# Editing a minibinder against a NUDIX hydrolase

The target is a NUDIX hydrolase from Thermomonosporaceae, possibly a single domain of it: MGDPCNHAVVGVLAVWEGRYLTGLRAKTPVAVAPCAGHVDELATRIPTGAHEEEPAFRAAGVRELEEETGLRVRDRDLSLVLNRLGGDRCHRKAGSIDGENWHHWLVFTTLFTGPQPPKVRSNGELHDLTWRTPRELADLRNLEPIWREFLRELRII

The starting design is an 89-residue minibinder: MDPNADPVEYARKIIEQEEDVEKLVQELFDMGEKVTLKIMKEMVREFVKKMLKKLGLSLNEKQFETLHAIMMLYIKNAYYEKKDKAAAQ

The predicted pose of the binder on its target:
């Protein structure tokens, strides 16, 4: 039995030389996506995206990235790029009284350098970790719909 | 100063300044192997400041840092696309 959904989700775009780390989600929705996860540390049950909430999202981003991909970064290595309400499906029961499919998202980016992509290791939540170019992301038929929306907003695709 | 300013929308407005964006990408490309992440971050930061002034837009510090991060993604994508095309020729 997992924790109920508190409607707070962090996403992390790990980037190496114009390539974005993505994988196949093991849980609903089953689709290709960057690293993401619930912000279980958030004190409020209805996130608003307020500035005061950001440290919890940032800490969750660091934790989720390491857990799902093996990439270790510091809080300061994450840069906020998106703060949005998303109408997306959740693999958990809805944690709000309305039971609606939505999350408040904060999306961060972290930039890697070097002649080789950083080594990654899946924990099974995000399979087949792959560094994809914007063109490859745009061409995916099974990119998670909320991520297609975010990547378009950010002009990545 | 607009407390409701959306850095994503401001990034779109800056990106629409196609000649200015291409000039920055070309400058980075011409630097070749000298381009480091630190240098790119500094040049993009100054570019964003210049473009906000040109467009009569203003942001608080938090909004600016978000805009800078968005522009870093866009400029890096354009830079590596140009670099990849040049390598194919």

The site spans strands and nearby loops and helices. Binder helix 4 lays Thr66, Ile70 and Leu73 across target Val81, Leu154 and Thr109, while binder Asn77 meets target Tyr20. Helix 1 faces target Glu153 and Arg155, and Leu37 of helix 3 rests on target Leu111 and Thr113.

All structures and effects on binding here are computed, not measured. Each variant edits the binder and is compared with the reference, the best design so far, beginning with the starting design.

1. With Ile15 to Phe and Ile70 to Tyr, predicted affinity falls sharply. In the reference, Ile15 of helix 1 lies against target Arg155, and Ile70 fits against target Val81 and Leu154. Aromatic rings may be too bulky for these spaces, but the variant has no reliable placement on the target, and neither edit can be singled out.

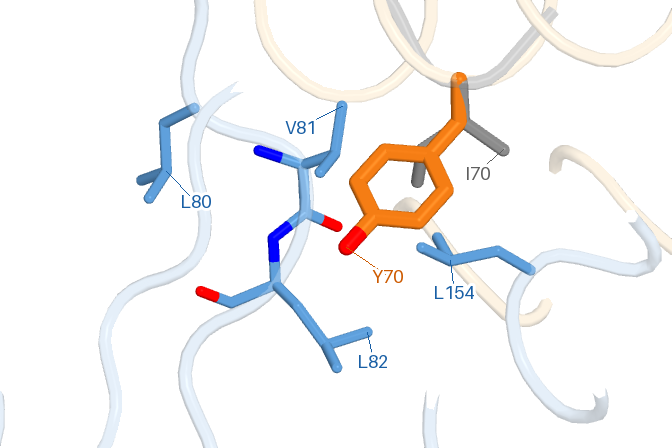
Ile70 to Tyr, overlaid on the reference pose near target Val81 and Leu154, with the old side chain gray, the new one orange and target residues blue. Only one of the repeated predictions is pictured each time, with dashes for its possible hydrogen bonds; the discussion ignores those that don't recur across predictions.

2. Lys41 to Arg and Leu73 to Val are predicted to weaken binding greatly. Lys41, on helix 3, only grazes target Leu111, whereas Leu73 sits against target Thr109. The variant's binding position is uncertain. Arginine preserves the charge, so suspicion leans toward valine, which is shorter than leucine and less suited to a helix.

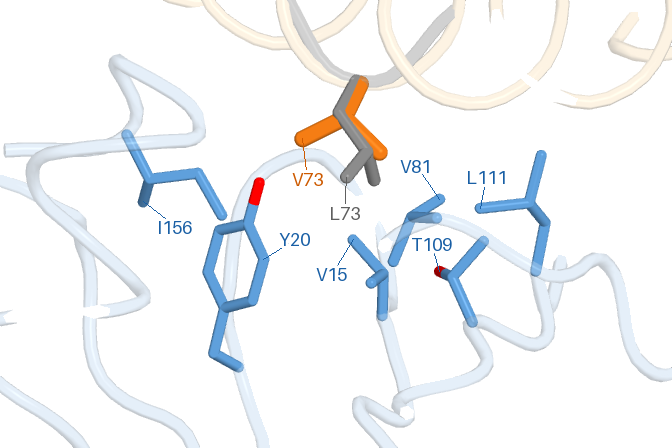
Leu73 to Val, overlaid on the reference pose near target Tyr20, Thr109 and Leu111.

3. Ile15 to Phe, Leu37 to Tyr and Tyr80 to Arg make a much poorer predicted binder. The original residues meet target Arg155, the Leu111 and Thr113 pair, and Glu17, respectively. Arginine could in principle pair with that glutamate, but no dependable complex emerges to support the idea.

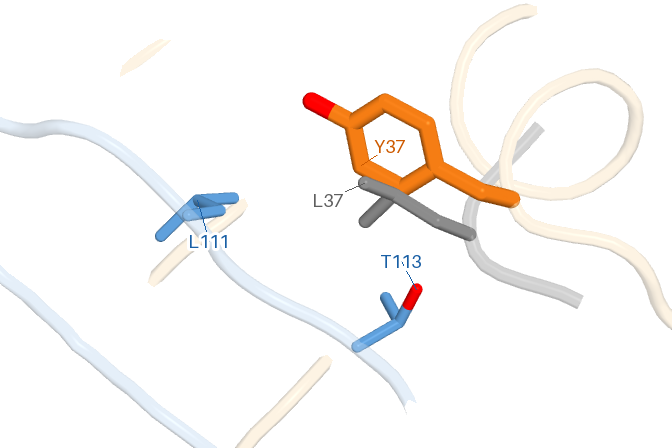
Leu37 to Tyr beside target Leu111 and Thr113.

4. After Arg12 to Pro and Ile15 to Met, the modelled interface deteriorates. Pro12 still touches target Arg155 and removes a positive charge beside it, but Met15 finds no lasting partner. Binder Tyr74 leaves that arginine and hydrogen-bonds to the backbone of target Leu154. Binder Met72 gains contact with target Leu111, while binder Asn77 loses its hold on target Tyr20. These scattered changes suggest a shifted binder, and proline may also strain helix 1.

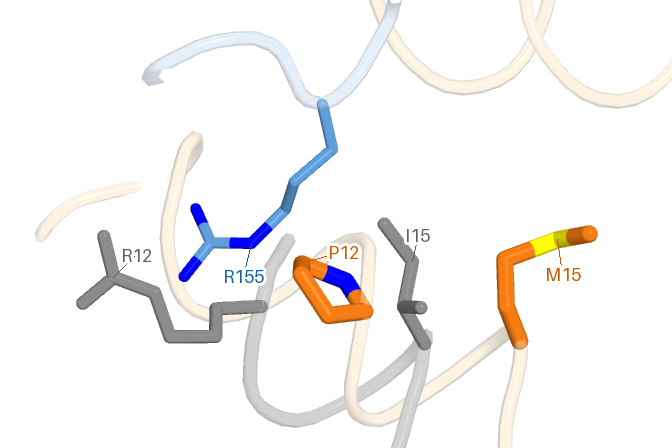
Arg12 to Pro and Ile15 to Met beside target Arg155.

5. Combining Ile15 to Leu, Asn77 to Ile and Tyr80 to Phe makes predicted affinity fall steeply. Asn77 both leans on target Tyr20 and hydrogen-bonds to it, and an isoleucine side chain cannot make that bond. This loss may contribute, though the variant cannot be placed well enough to tell.

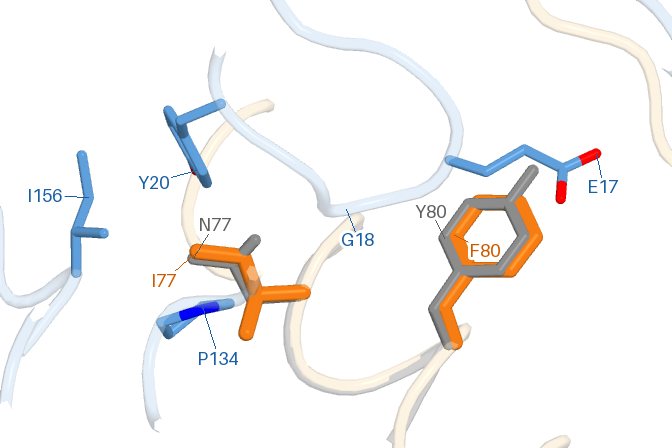
Asn77 to Ile and Tyr80 to Phe, overlaid on the reference pose near target Glu17, Gly18 and Tyr20.

6. With Lys38 to Ser and Lys62 to Arg, predicted affinity rises. Lys62, on helix 4, forms a salt bridge with target Glu54 but also sits near the positive target Arg58. Arg62 instead lies against target His51. Its flat guanidinium group may suit the histidine ring, and escaping the like charge may help. Position 38, on helix 3, has no consistent target contact before or after, though an indirect contribution is possible. Both edits enter the reference.

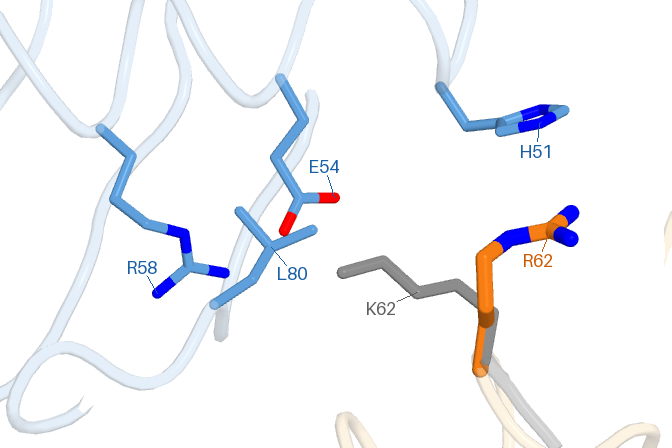
Lys62 to Arg with target His51, Glu54 and Arg58.

7. Arg62 to Ser, Thr66 to Leu and Tyr80 to His yield a far poorer predicted binder. In the reference, these helix 4 residues touch target His51, Val81 and the Glu17 and Gly18 loop, respectively. Serine may be too short to reach the histidine, and leucine may crowd the valine, but the new geometry is unresolved.

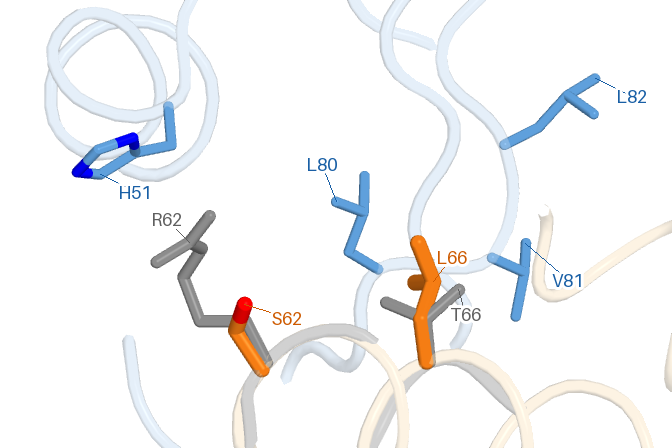
Thr66 to Leu and Arg62 to Ser, overlaid on the reference pose near target His51 and Val81.

8. Asp6 to Lys, Arg12 to His and Leu73 to Phe are predicted to weaken binding severely. Asp6, in a binder loop, forms a salt bridge with target Arg84, so lysine would put like charges together. Phenylalanine adds bulk near target Thr109, and histidine changes the neighbor of target Arg155. Without a trustworthy pose, repulsion and crowding are only plausible explanations.

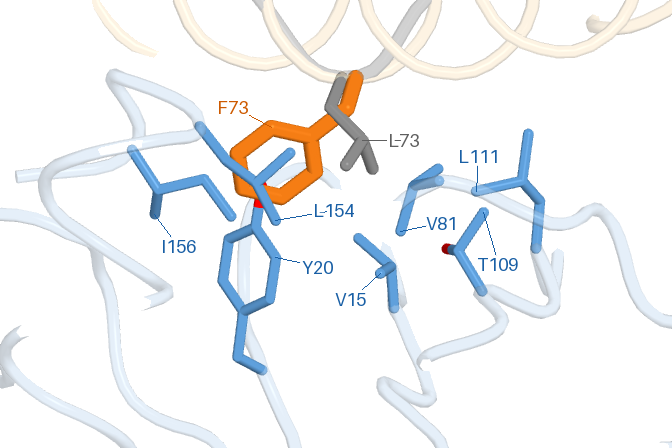
Leu73 to Phe, overlaid on the reference pose near target Val81, Thr109 and Leu111.

9. Under Leu37 to Glu and Ala69 to Val, the modelled interface deteriorates badly. Leu37 covers target Leu111 and Thr113, where a charge could be costly to bury. Ala69, on helix 4, skims the target strand from Ser79 to Val81, perhaps leaving little room for branching. The variant settles into no convincing arrangement.

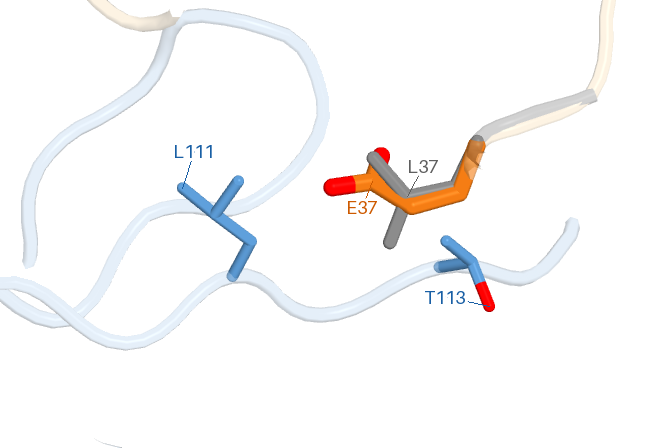
Leu37 to Glu, overlaid on the reference pose beside target Leu111 and Thr113.

10. Ala69 to Arg and Tyr80 to Arg bring a large fall in predicted affinity. One puts a long, charged chain where a methyl group faces the target strand, and the other removes the ring resting on target Glu17 and Gly18. Crowding or lost packing could be responsible, but the new contacts cannot be read reliably.

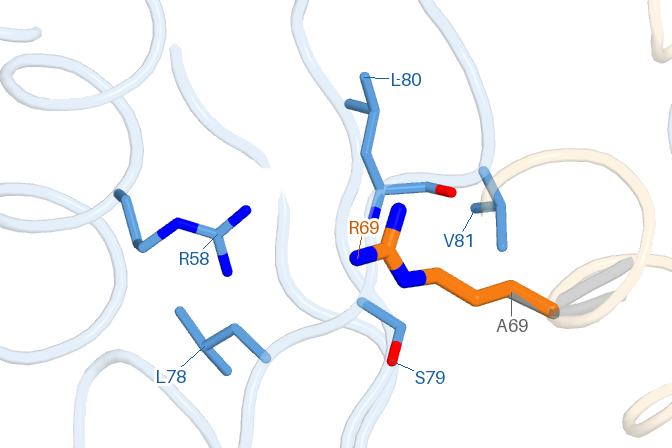
Ala69 to Arg, overlaid on the reference pose near target Arg58, Ser79, Leu80 and Val81.

11. The variant with Ile15 to Lys, Leu73 to Ile and Asn77 to Asp is a much poorer predicted binder. Lysine brings positive charge toward target Arg155, isoleucine changes the shape facing target Thr109, and aspartate puts a charge where a neutral amide meets target Tyr20 and Pro134. Any of these might hurt, and the complex is too uncertain to distinguish them.

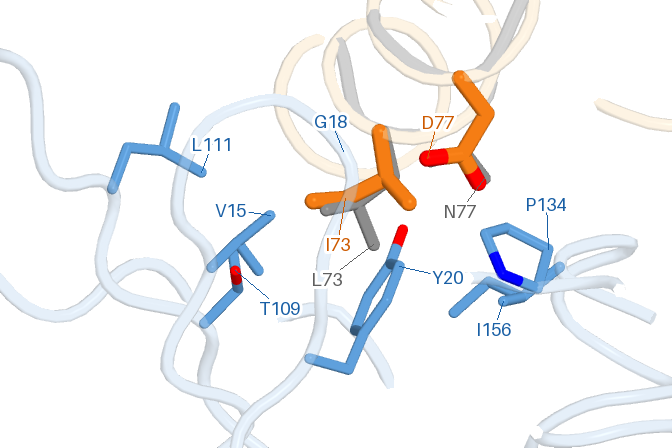
Leu73 to Ile and Asn77 to Asp, overlaid on the reference pose near target Tyr20, Thr109 and Pro134.

12. With Val8 to Leu, Lys41 to Arg and Ile70 to Leu, predicted affinity falls a long way. Leu8 keeps valine's contact with target Glu153, and Arg41 still only brushes target Leu111. Leu70 retains target Val81 but loses target Leu154. Elsewhere, binder Asp6 loses its salt bridge, and binder Tyr74 parts from target Arg155. Even conservative swaps appear able to unsettle distant contacts.

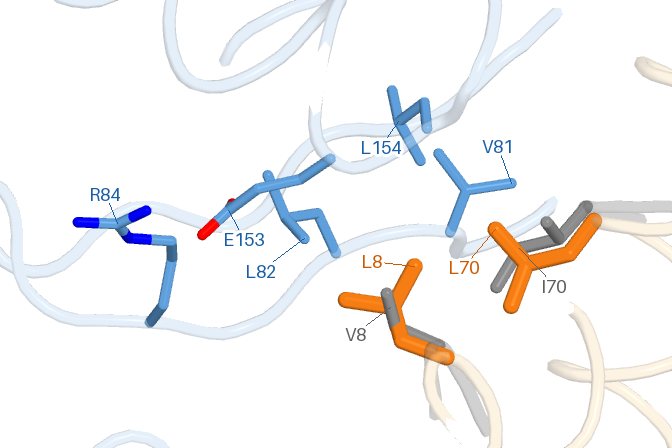
Val8 to Leu and Ile70 to Leu with target Val81, Arg84, Glu153 and Leu154.

13. Arg12 to Ser, Glu16 to Asp and Lys23 to Ala are predicted to strengthen binding. Arg12 holds a like charge against target Arg155, whereas Ser12 hydrogen-bonds to it. One helical turn along, Asp16 makes a salt bridge to the same arginine, where Glu16 has no stable contact. Position 23, on helix 2, engages the target in neither form. Exchanging repulsion for attraction is the likely benefit, although no edit is tested alone. All three join the reference.

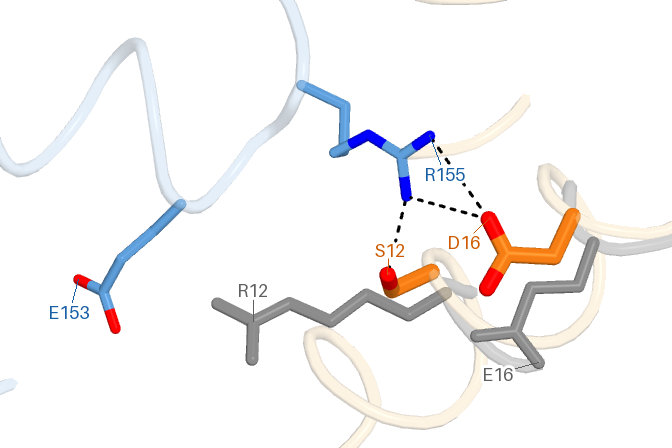
Arg12 to Ser and Glu16 to Asp with target Glu153 and Arg155.

14. Following Asp16 to Asn and Arg62 to Asp, predicted affinity falls. Neutral Asn16 gives up the salt bridge and merely grazes target Arg155, while the short Asp62 hardly reaches target His51. Two contacts fade together, so their shares of the loss are unknown.

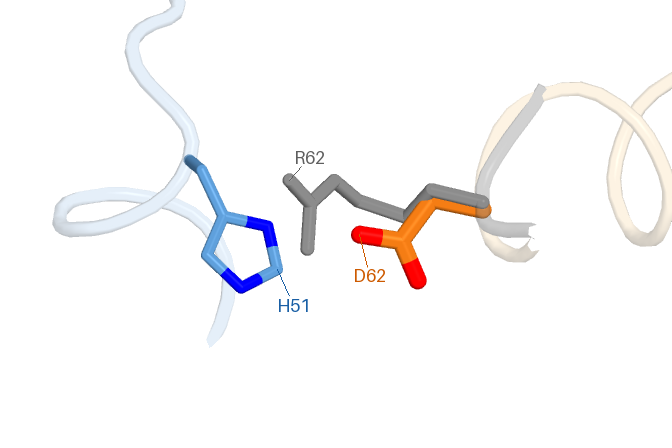
Arg62 to Asp beside target His51.

15. Asp16 to Gln and Leu37 to Gln leave predicted affinity essentially unchanged. Gln16 loses the salt bridge to target Arg155. Gln37 preserves the packing against target Leu111 and Thr113 and adds a hydrogen bond to that leucine's backbone. The gain may offset the loss, or both may matter little. Neither edit is kept.

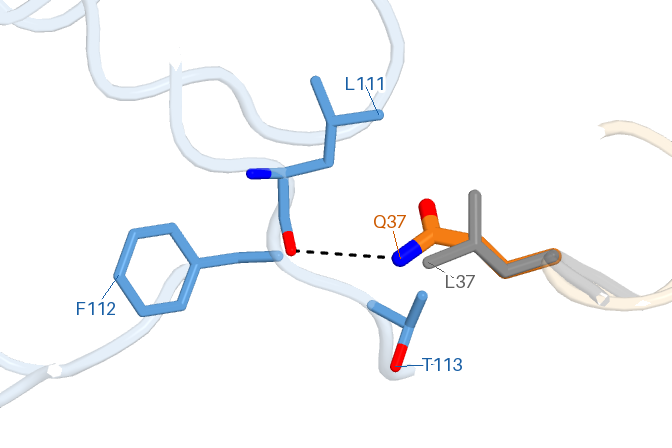
Leu37 to Gln with target Leu111, Phe112 and Thr113.

16. With Ile70 to Leu and Leu73 to Val, the modelled interface deteriorates drastically. The reference uses these positions to cover target Val81, Leu154 and Thr109, and the variant finds no credible docking position. Both replacements remain hydrophobic, which suggests that this patch also depends on side-chain length and branching.

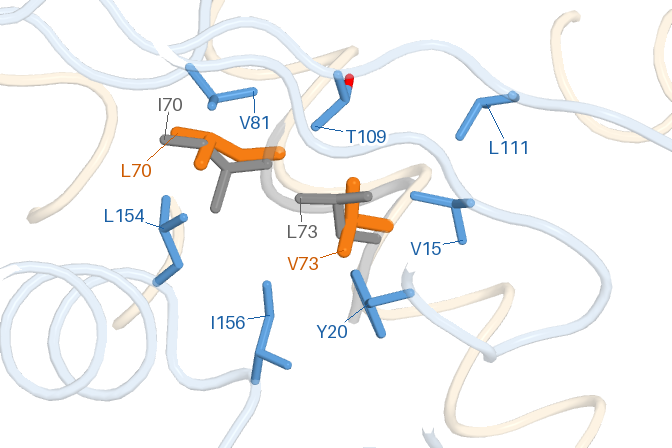
Leu73 to Val and Ile70 to Leu with target Val81, Thr109 and Leu154.

17. Ile15 to Leu and Ile70 to Val produce a far poorer predicted binder. Yet Leu15 still meets target Arg155, and Val70 still meets target Val81 and Leu154. Binder Asp6 comes near the like charge of target Glu153, while binder Ser12 gains a backbone hydrogen bond with target Arg155. The contacts do not explain so large a drop.

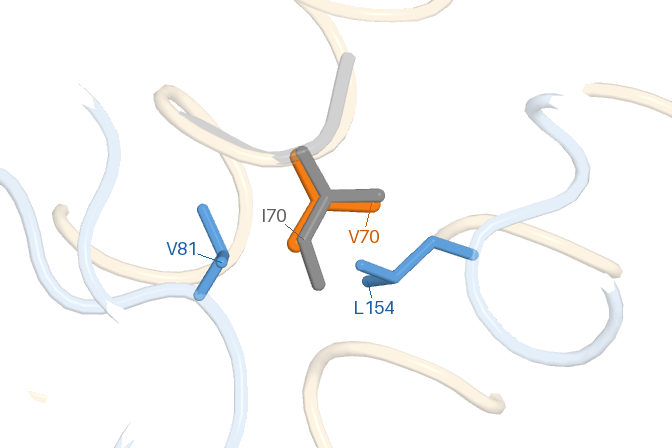
Ile70 to Val beside target Val81 and Leu154.

18. Ile15 to Met and Ala69 to Ser are predicted to weaken binding greatly. Met15 loses target Arg155, while Ser69 skims the target strand much as alanine does. Binder Tyr74 gains packing and a backbone hydrogen bond at target Leu154, which binder Ile70 no longer touches. Binder Asn77 stops packing against target Tyr20 and Pro134. The resemblance to variant 4 suggests that Met15 encourages this rearrangement, without proving it.

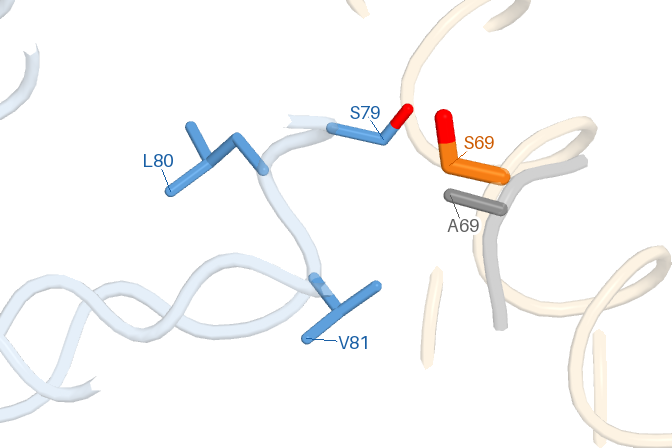
Ala69 to Ser beside target Ser79, Leu80 and Val81.

The best design overall is variant 13, a far better predicted binder than the start, with a confidently modelled interface. It carries Arg12 to Ser, Glu16 to Asp, Lys23 to Ala, Lys38 to Ser and Lys62 to Arg.

Its sequence is: MDPNADPVEYASKIIDQEEDVEALVQELFDMGEKVTLSIMKEMVREFVKKMLKKLGLSLNERQFETLHAIMMLYIKNAYYEKKDKAAAQ

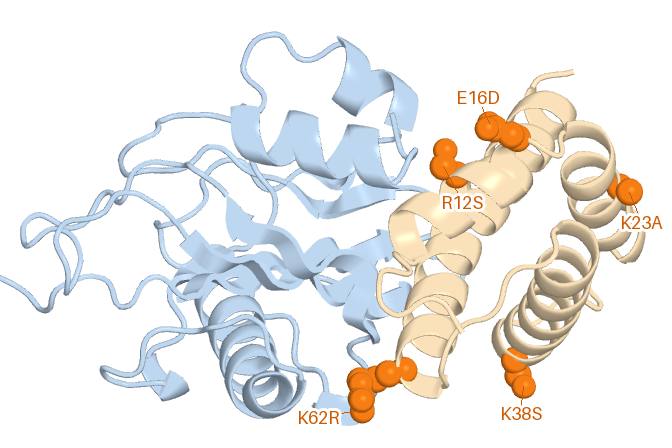
The whole final complex, with the target pale blue, the binder pale orange and side chains that differ from the start as orange spheres.

The predictions favor a closely fitted helix 4, with binder Thr66 and Ile70 on target Val81, Ile70 also reaching target Leu154, binder Leu73 on target Thr109, and a small alanine at binder position 69. On either side, they favor binder Arg62 against target His51, the neutral amide of binder Asn77 at target Tyr20, and the ring of binder Tyr80 over target Glu17 and Gly18. In the final model, the unedited binder residues Lys76 and Asp84 add packing against target Leu111 and a salt bridge to target Arg19, respectively.

Around target Arg155, the favored binder combines a small polar Ser12 and an acidic Asp16 with packing from Ile15 and Tyr74. Binder Asp6 pairs with target Arg84, and binder Val8 rests on target Glu153. Binder position 37 appears to suit an uncharged chain of about leucine's size, with glutamine a possible alternative.

The predictions argue against placing positive charges beside the target's arginines, and against reshaping binder Ile15, Ala69, Ile70 or Leu73. Every variant that alters one of those four is a poorer predicted binder, even when the swap is conservative, though each such edit comes with others and its individual cost remains uncertain.